The target was the head-tail adaptor protein.

Target sequence: MDAGKLNDRITIKRLTRVSDNFGGYNSTLADVKTAWCDLKEKSGEIEMENGKRQHSIVVEIIMRKKTADEISVGDIFVVEGQTQKYRINDMYESDLKYYVKIKATKTD

Starting binder sequence: SYNKFKRVLNKYKSKKKMRRLLKKLKKLFGNDPVGEDIIELLEMADEVPDNKEIDINAVAPVMYYIYKYLLKKYGFDLMKFMQ

The predicted pose of the binder on its target:
Amino acid sequence: MDAGKLNDRITIKRLTRVSDNFGGYNSTLADVKTAWCDLKEKSGEIEMENGKRQHSIVVEIIMRKKTADEISVGDIFVVEGQTQKYRINDMYESDLKYYVKIKATKTD
Amino acid sequence: SYNKFKRVLNKYKSKKKMRRLLKKLKKLFGNDPVGEDIIELLEMADEVPDNKEIDINAVAPVMYYIYKYLLKKYGFDLMKFMQ
């Protein structure tokens, strides 16, 4: 298939530290961009972190390379019409020309 | 409806026709925020080999978003424009 099915629209956000006026800073999620993608949920995957077993919901995203150039590992996204946040864990080249594969997990 | 829109859009499965449509939309609305979606569709169309047709199911969600957006914001009926 020469192109993926871009059925899902997501808003990508990035954690940004902004100085308060009192010698500290606040962390906020700032919008980076919206993007079209093909999102597939993979439930039941288990990830190990610091020796602890964690049951995490993992999603795979297919997205155009040019769109993904502005996105980084660690960014957060929300699917349009939903409130669930996801954290981008990895980005890979895909078998589809012009597309990248992204792995993300649900986050609070 | 989305299915009716897809049937109209199917008339543009030729790479040449789809690119011509999207270039007209870019000329009219390229400076609007929706222009980014129009440009992305143009890039998708350019990536299709010249000997293959556009996969309408791949472009329809984005194109339908553009249709609703232009109708709501400008009263521009993309479906009528395509016919």
């Amino acid at each position: 298939m020469d192109a993926g099915k871009l059925n899902d629209r997501i808003t990508i956000k990035r954690l940004t530290r902004v100085s308060d006026n009192f010698g500290g800073y606040n962390s906020t999620l700032a919008d980076v961009k919206t993007a079209w993608c093909d999102l597939k949920e993979k439930s039941g995957e288990i990830e190990m972190e610091n020796g602890k077993r964690q049951h995490s919901i993992v999603v795979e995203i297919i997205m155009r390379k040019k769109t993904a150039d502005e996105i980084s590992v660690g960014d957060i996204f929300v699917v349009e019409g939903q409130t669930q946040k996801y954290r981008i864990n990895d980005m890979y080249e895909s078998d589809l020309k012009y597309y990248v594969k992204i792995k993300a997990t649900k986050t609070d | 409806s989305y299915n009716k829109f897809k049937r109209v859009l199917n008339k543009y499965k030729s790479k040449k026709k789809m690119r011509r449509l999207l270039k007209k939309l870019k000329k009219l609305f390229g400076n609007d925020p929706v222009g980014e979606d129009i440009i992305e569709l143009l890039e998708m169309a350019d990536e299709v080999p010249d000997n293959k047709e556009i996969d309408i199911n791949a472009v329809a969600p984005v194109m339908y978003y553009i249709y609703k957006y232009l109708l709501k914001k400008y009263g521009f009926d993309l479906m009528k424009f395509m016919q």

Every structure and binding outcome here was computed, not measured in an experiment.

## Mutant 1: positions 40, 43 and 58

The starting binder served as the reference, the design to beat. The first mutant changed E to R at position 40, E to Y at 43 and A to N at 58. Both glutamates had formed salt bridges with the target's R64, with E40 also hydrogen bonding to T67 and E43 pairing with K66. A58 had grazed target residues A3 to L6.

Together, these changes were predicted to loosen binding. The mutant could not be placed reliably on the target, perhaps because it had lost acids facing a positive patch.

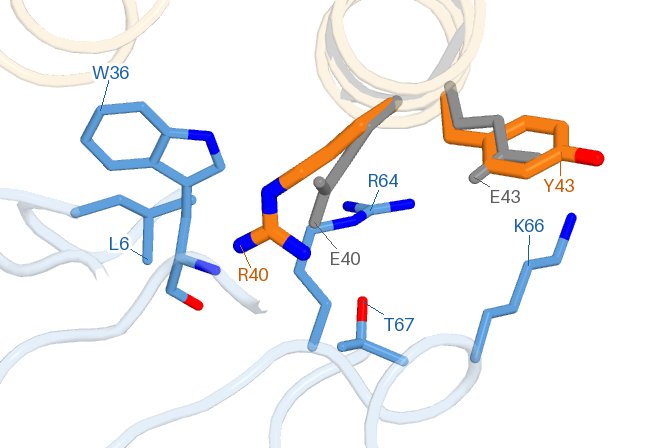
E to R at 40 and E to Y at 43, overlaid on the reference pose near target R64, K66 and T67, with old side chains gray, new ones orange and target residues blue. Each close-up shows one of several predicted models, with close polar atoms joined by dashes; a bond that most other predictions lack is treated as absent in the text.

## Mutant 2: positions 47 and 52

Next came E to F at position 47 and K to E at 52. E47 had paired with the target's R64 and rested against Y98, while K52 sat in a loop without lasting target contact.

Introduced into the reference, the pair produced a predicted loss in binding. No dependable pose emerged. Phenylalanine cannot form a salt bridge, a plausible cause, though neither change was tested alone.

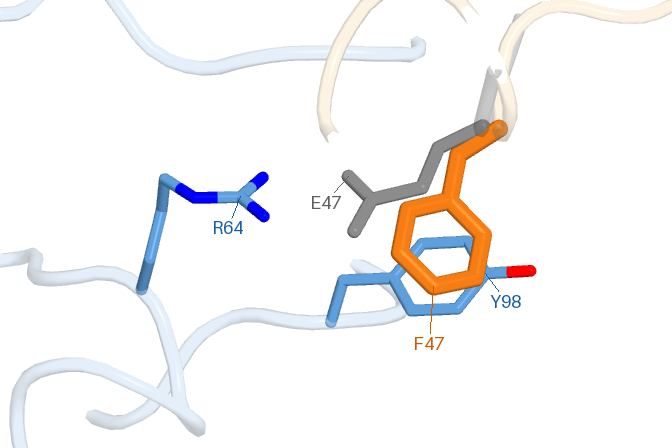
E to F at 47, overlaid on the reference pose beside target R64 and Y98.

## Mutant 3: position 40

This mutant changed only E to K at position 40, replacing the acid that touched the target's R64 and T67.

The computed outcome was a loss of binding, with an uncertain pose. Putting a positive charge beside R64 probably turned attraction into repulsion.

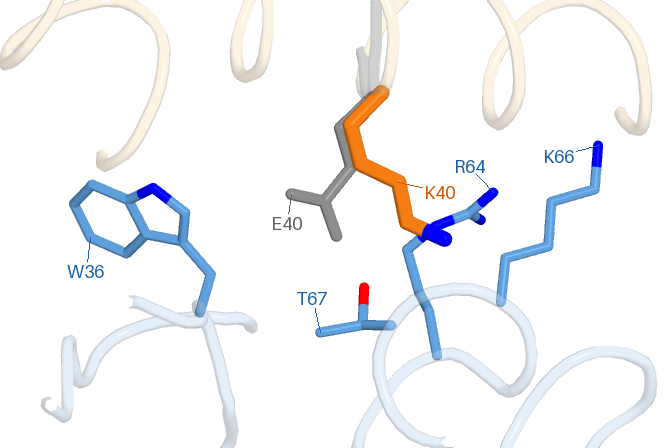
E to K at 40, overlaid on the reference pose near target R64, K66 and T67.

## Mutant 4: position 62

The change was V to P at position 62, in the binder's fourth helix, where valine had leaned on the target's W36.

The prediction flagged it as probably looser than the reference. No convincing complex formed. Proline restricts the backbone, and following P61 it may have distorted the helix.

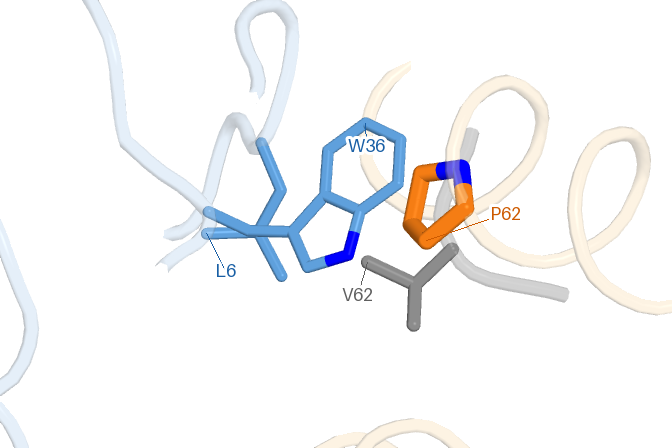
V to P at 62, beside target L6 and W36.

## Mutant 5: positions 40 and 47

Here E to Q at position 40 came with E to M at 47. Both glutamates had bridged to the target's R64.

The combination likely made a looser binder, according to the prediction. Its placement was unresolved. Neutralizing both acids together may have left too little negative charge around R64.

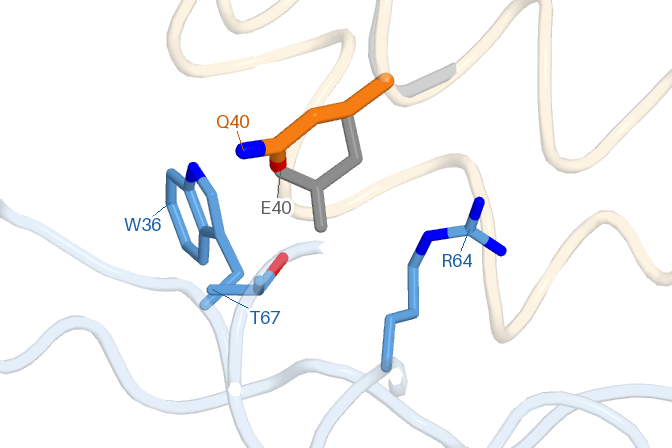
E to Q at 40, overlaid on the reference pose near target W36, R64 and T67.

## Mutant 6: position 40

This time it was E to W at position 40, again replacing the partner of the target's R64 and T67.

In the reference, this produced a modelled loss in binding. No trustworthy pose was found, suggesting that a bulky ring was a poor substitute for a smaller polar side chain.

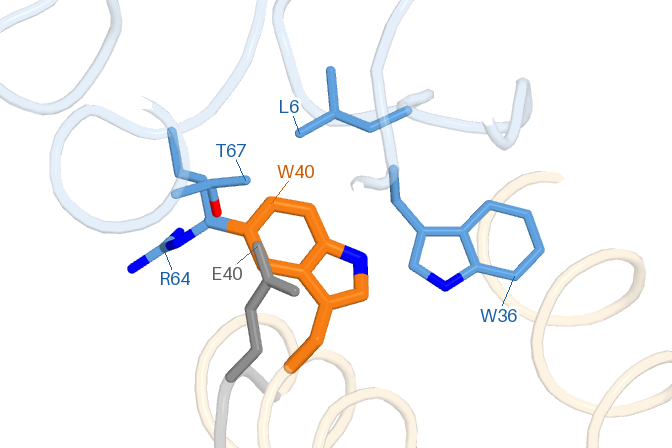
E to W at 40, among target L6, W36, R64 and T67.

## Mutant 7: positions 57 and 61

Two changes fell in the fourth helix: N to D at position 57 and P to S at 61. N57 had brushed the target's K5, and P61 had rested on L6 and N7.

The predicted outcome was a gain in binding, and this mutant became the reference. S61 hydrogen bonded to the target's N7, D57 lightly touched K5 and N7, and the binder's A58 gained a backbone-to-backbone hydrogen bond with target L6. Removing proline may have let the helix settle closer, although the acid near K5 could also have helped.

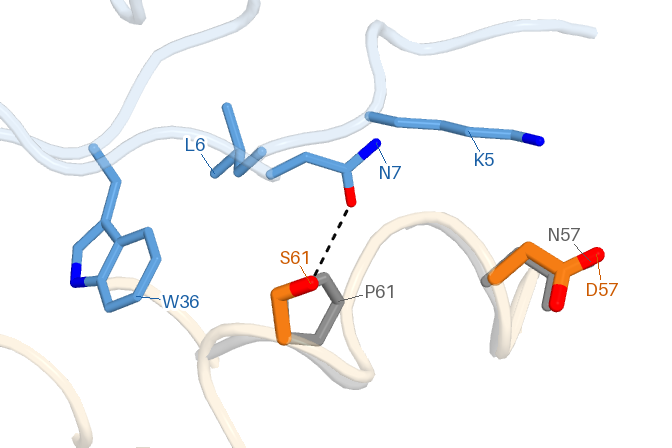
P to S at 61 and N to D at 57, beside target K5, L6 and N7.

## Mutant 8: position 62

V to P at position 62 returned on the new reference, where valine touched the target's L6 and W36.

The model flagged it as probably indistinguishable from the reference, which stayed in place. P62 kept both contacts, and the binder's S61 now touched W36 too. Proline was perhaps tolerated because it no longer followed another proline.

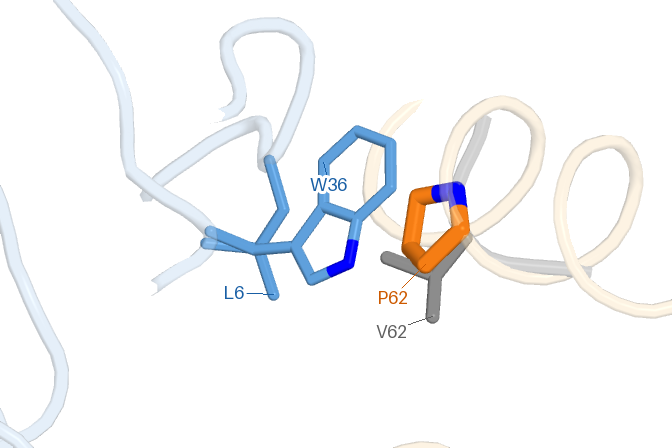
V to P at 62, next to target L6 and W36.

## Mutant 9: positions 44, 61 and 65

This mutant combined M to K at position 44, S to D at 61 and Y to W at 65. On the target, M44 had contacted L6 and R64, S61 had hydrogen bonded to N7, and Y65 had lain against R9 and W36, hydrogen bonding to R9.

These changes were predicted to make a much looser binder, with no reliable pose. A charge against greasy L6 or the missing tyrosine hydroxyl could have been responsible, but the effects could not be separated.

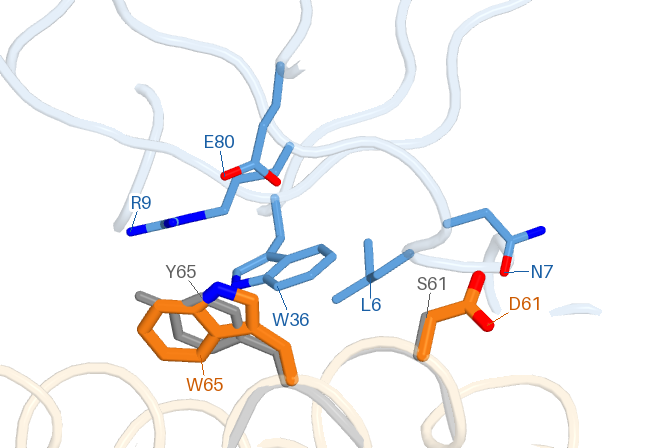
Y to W at 65 and S to D at 61, overlaid on the reference pose near target N7, R9 and W36.

## Mutant 10: positions 40, 43 and 65

The changes were E to K at position 40, E to H at 43 and Y to S at 65. The glutamates had paired with the target's R64 and K66, respectively, and Y65 had covered R9 and W36.

Added to the reference, they produced a large predicted loss in binding. The pose was again uncertain. Lysine at 40 had already been unfavorable alone, and losing another acid and an aromatic ring probably compounded the problem.

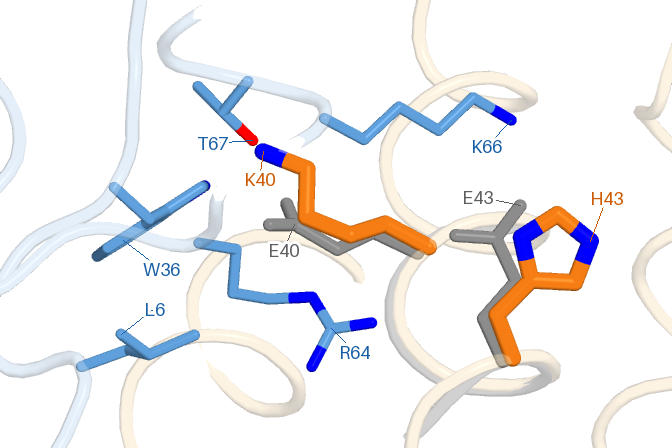
E to K at 40 and E to H at 43, overlaid on the reference pose near target R64, K66 and T67.

## Mutant 11: position 44

The sole change was M to F at position 44, where methionine had nestled against the target's L6 and R64.

The modelled outcome was a large loss of binding, without a credible placement. Both residues are hydrophobic, so shape was the likely issue: a rigid ring cannot bend to fit as methionine can.

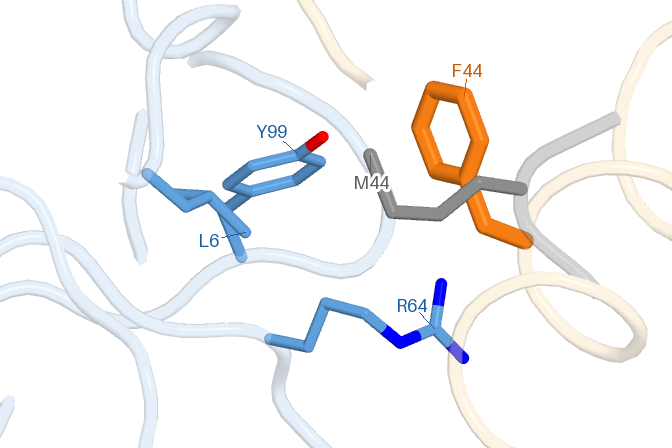
M to F at 44, near target L6, R64 and Y99.

## Mutant 12: positions 43, 47 and 62

This mutant made E to D at positions 43 and 47, plus V to P at 62. On the target, E43 had paired with K66, E47 had contacted R64 and Y98, and V62 had touched L6 and W36.

It was flagged as probably equivalent to the reference in predicted binding and was not kept. All those contacts survived. D43 added a hydrogen bond to R64 involving the backbone, while the binder's E40 lost hold of R64. Shorter acids apparently sufficed.

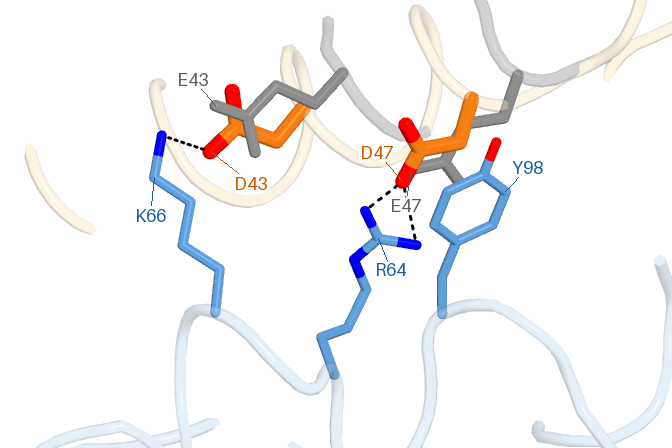
E to D at 47 and 43, beside target R64, K66 and Y98.

## Mutant 13: positions 44 and 47

Next were M to A at position 44 and E to D at 47. M44 had touched the target's L6 and R64, and E47 its R64 and Y98.

The pair was expected to make a looser binder. D47 kept its partners, but A44 no longer reached L6, and the binder's E40 lost its salt bridge to R64. Since D47 had just been tolerated, the small alanine was the likelier cause.

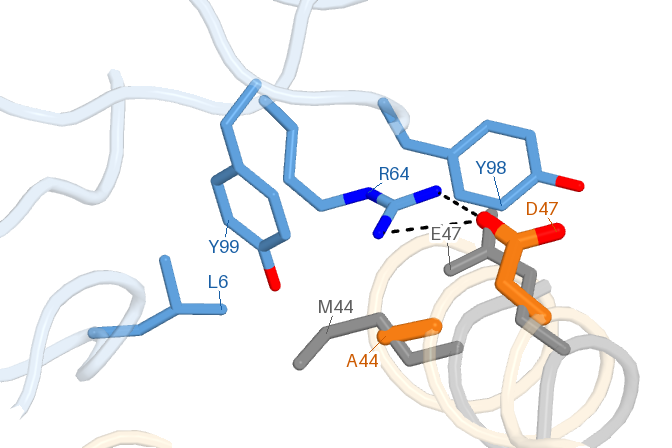
M to A at 44 and E to D at 47, near target L6, R64 and Y98.

## Mutant 14: position 33

The change was P to E at position 33, a binder loop residue with no consistent target contact.

Introduced into the reference, it produced a predicted gain in binding and was carried forward. E33 made no lasting contact either, though the binder's A58 now rested against target K5. The contacts did not really explain the gain.

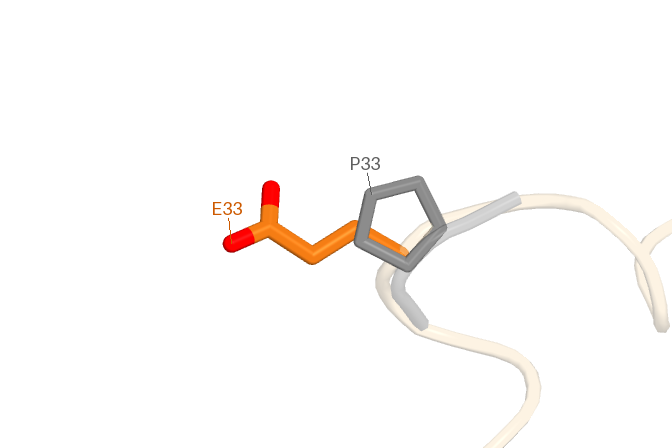
P to E at 33, with no target residue close enough to draw.

## Mutant 15: positions 40, 47 and 62

Three familiar changes came together: E to Q at position 40, E to D at 47 and V to P at 62. On the target, E40 had engaged R64 and T67, E47 had engaged R64 and Y98, and V62 had touched L6 and W36.

The computed outcome was a gain in binding, making this the reference. Q40 hydrogen bonded to the backbone of target T34 and W36 and touched T67, while D47 and P62 kept their predecessors' contacts. The binder's E36 and D37 gained salt bridges to target K33 and R9, respectively, although E43 lost its bridge to K66 and S61 its hydrogen bond to N7.

Glutamine's amide can donate hydrogen bonds, which glutamate cannot. Unlike mutant 5, this one also kept an acid at 47, which may have freed position 40 to leave R64.

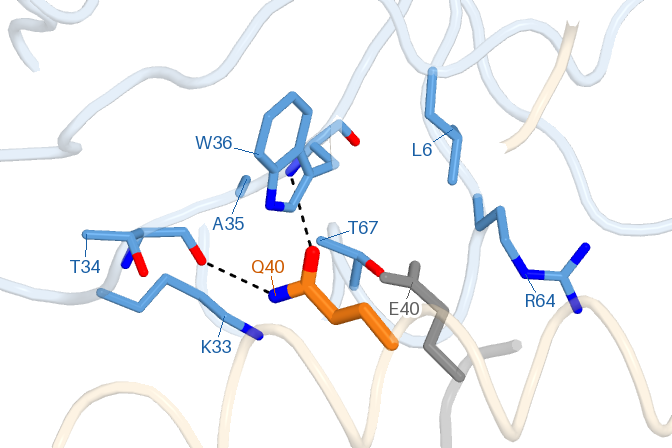
E to Q at 40, near target T34, W36, R64 and T67.

## Mutant 16: positions 33, 40 and 58

This mutant carried E to Y at position 33, Q to F at 40 and A to M at 58. E33 had lacked a regular partner, Q40 had bonded to the backbone of target T34 and W36, and A58 had touched K5 and bonded to the L6 backbone.

The prediction flagged it as probably far looser than the reference. New contacts did appear: Y33 with target R9, F40 with L6, W36 and R64, and M58 with L6 and Y99. They apparently could not make up for the lost backbone hydrogen bonds at 40 and 58 and the broken salt bridge to target K33.

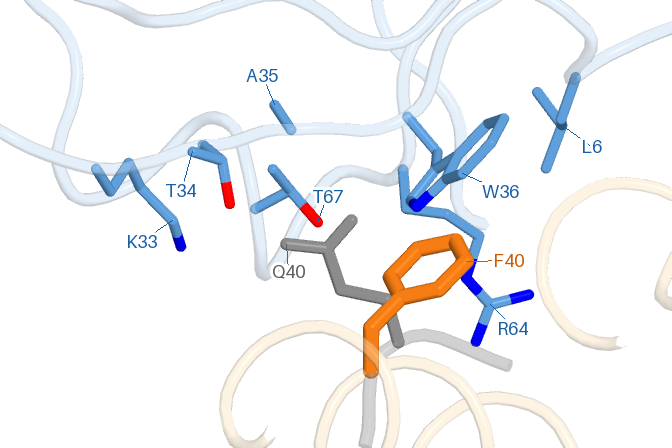
Q to F at 40, among target L6, T34, W36 and R64.

## Mutant 17: positions 47 and 58

Here D to E at position 47 accompanied A to K at 58. D47 had contacted the target's R64 and Y98, and A58 its K5 and L6.

Together they were predicted to make a much looser binder. E47 kept both partners. K58 retained the backbone bond to L6 but lost contact with K5, and the binder's D37 stopped leaning on W36. Since glutamate had served at 47 before, a long positive side chain near the target's own lysine was the stronger suspect.

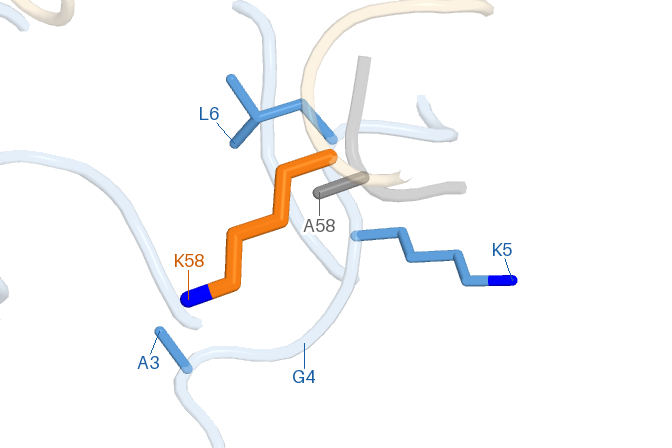
A to K at 58, beside target A3, G4, K5 and L6.

## Mutant 18: positions 32, 43 and 70

The changes were D to G at position 32, E to D at 43 and L to Q at 70. Neither D32 nor L70 had touched the target consistently, while E43 had lain against K66 and made a backbone hydrogen bond with R64.

In the reference, they produced a predicted gain in binding and were kept. D43 formed a salt bridge with R64 and stayed against K66, Q70 grazed R9, and G32 remained without a partner. The binder's Y65 also gained a hydrogen bond to target E80. These new polar contacts plausibly helped, but no single change could be credited.

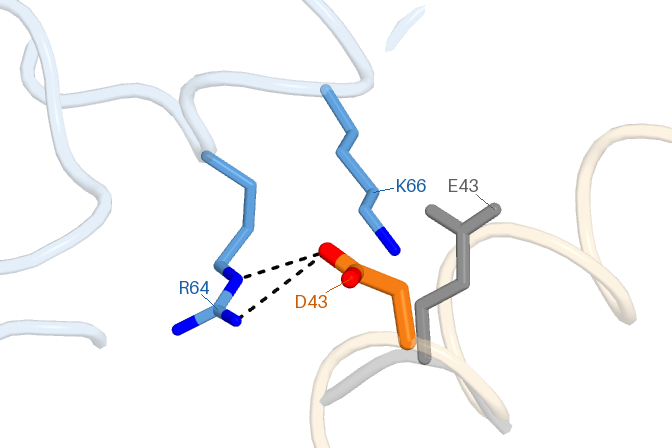
E to D at 43, beside target R64 and K66.

## What the predictions favor

Mutant 18 was the best design overall, with a confidently modelled interface and far better predicted binding than the start.

Final binder sequence: SYNKFKRVLNKYKSKKKMRRLLKKLKKLFGNGEVGEDIIQLLDMADDVPDNKEIDIDAVASPMYYIYKYQLKKYGFDLMKFMQ

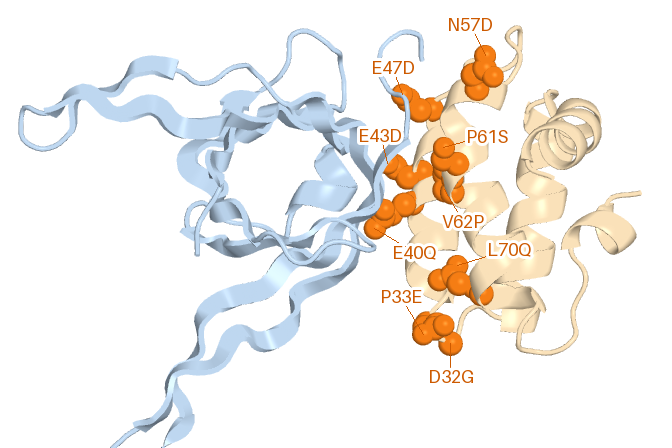
The final complex, with the target pale blue, the binder pale orange and side chains that differ from the start as orange spheres.

The predictions favored acids along the binder's third helix: E36 facing target K33, D37 facing R9 and W36, and D43 and D47 flanking R64. With an acid at 47, position 40 suited a glutamine that could reach the target's backbone. Position 44 did best with flexible, hydrophobic methionine against target L6.

On the fourth helix, they favored a small residue at 58, whose backbone bonded to target L6, and serine at 61 beside N7. Valine or proline fitted at 62 against L6 and W36, though proline did so only once P61 was gone. Y65 offered a ring and a hydroxyl to the target's R9, W36 and E80.

The choices to avoid were positive or aromatic residues at 40, and phenylalanine at 44. Removing the acids at 43 or 47, shrinking or charging 44, enlarging 58 and replacing Y65 also looked unfavorable, although these were only tested alongside other changes.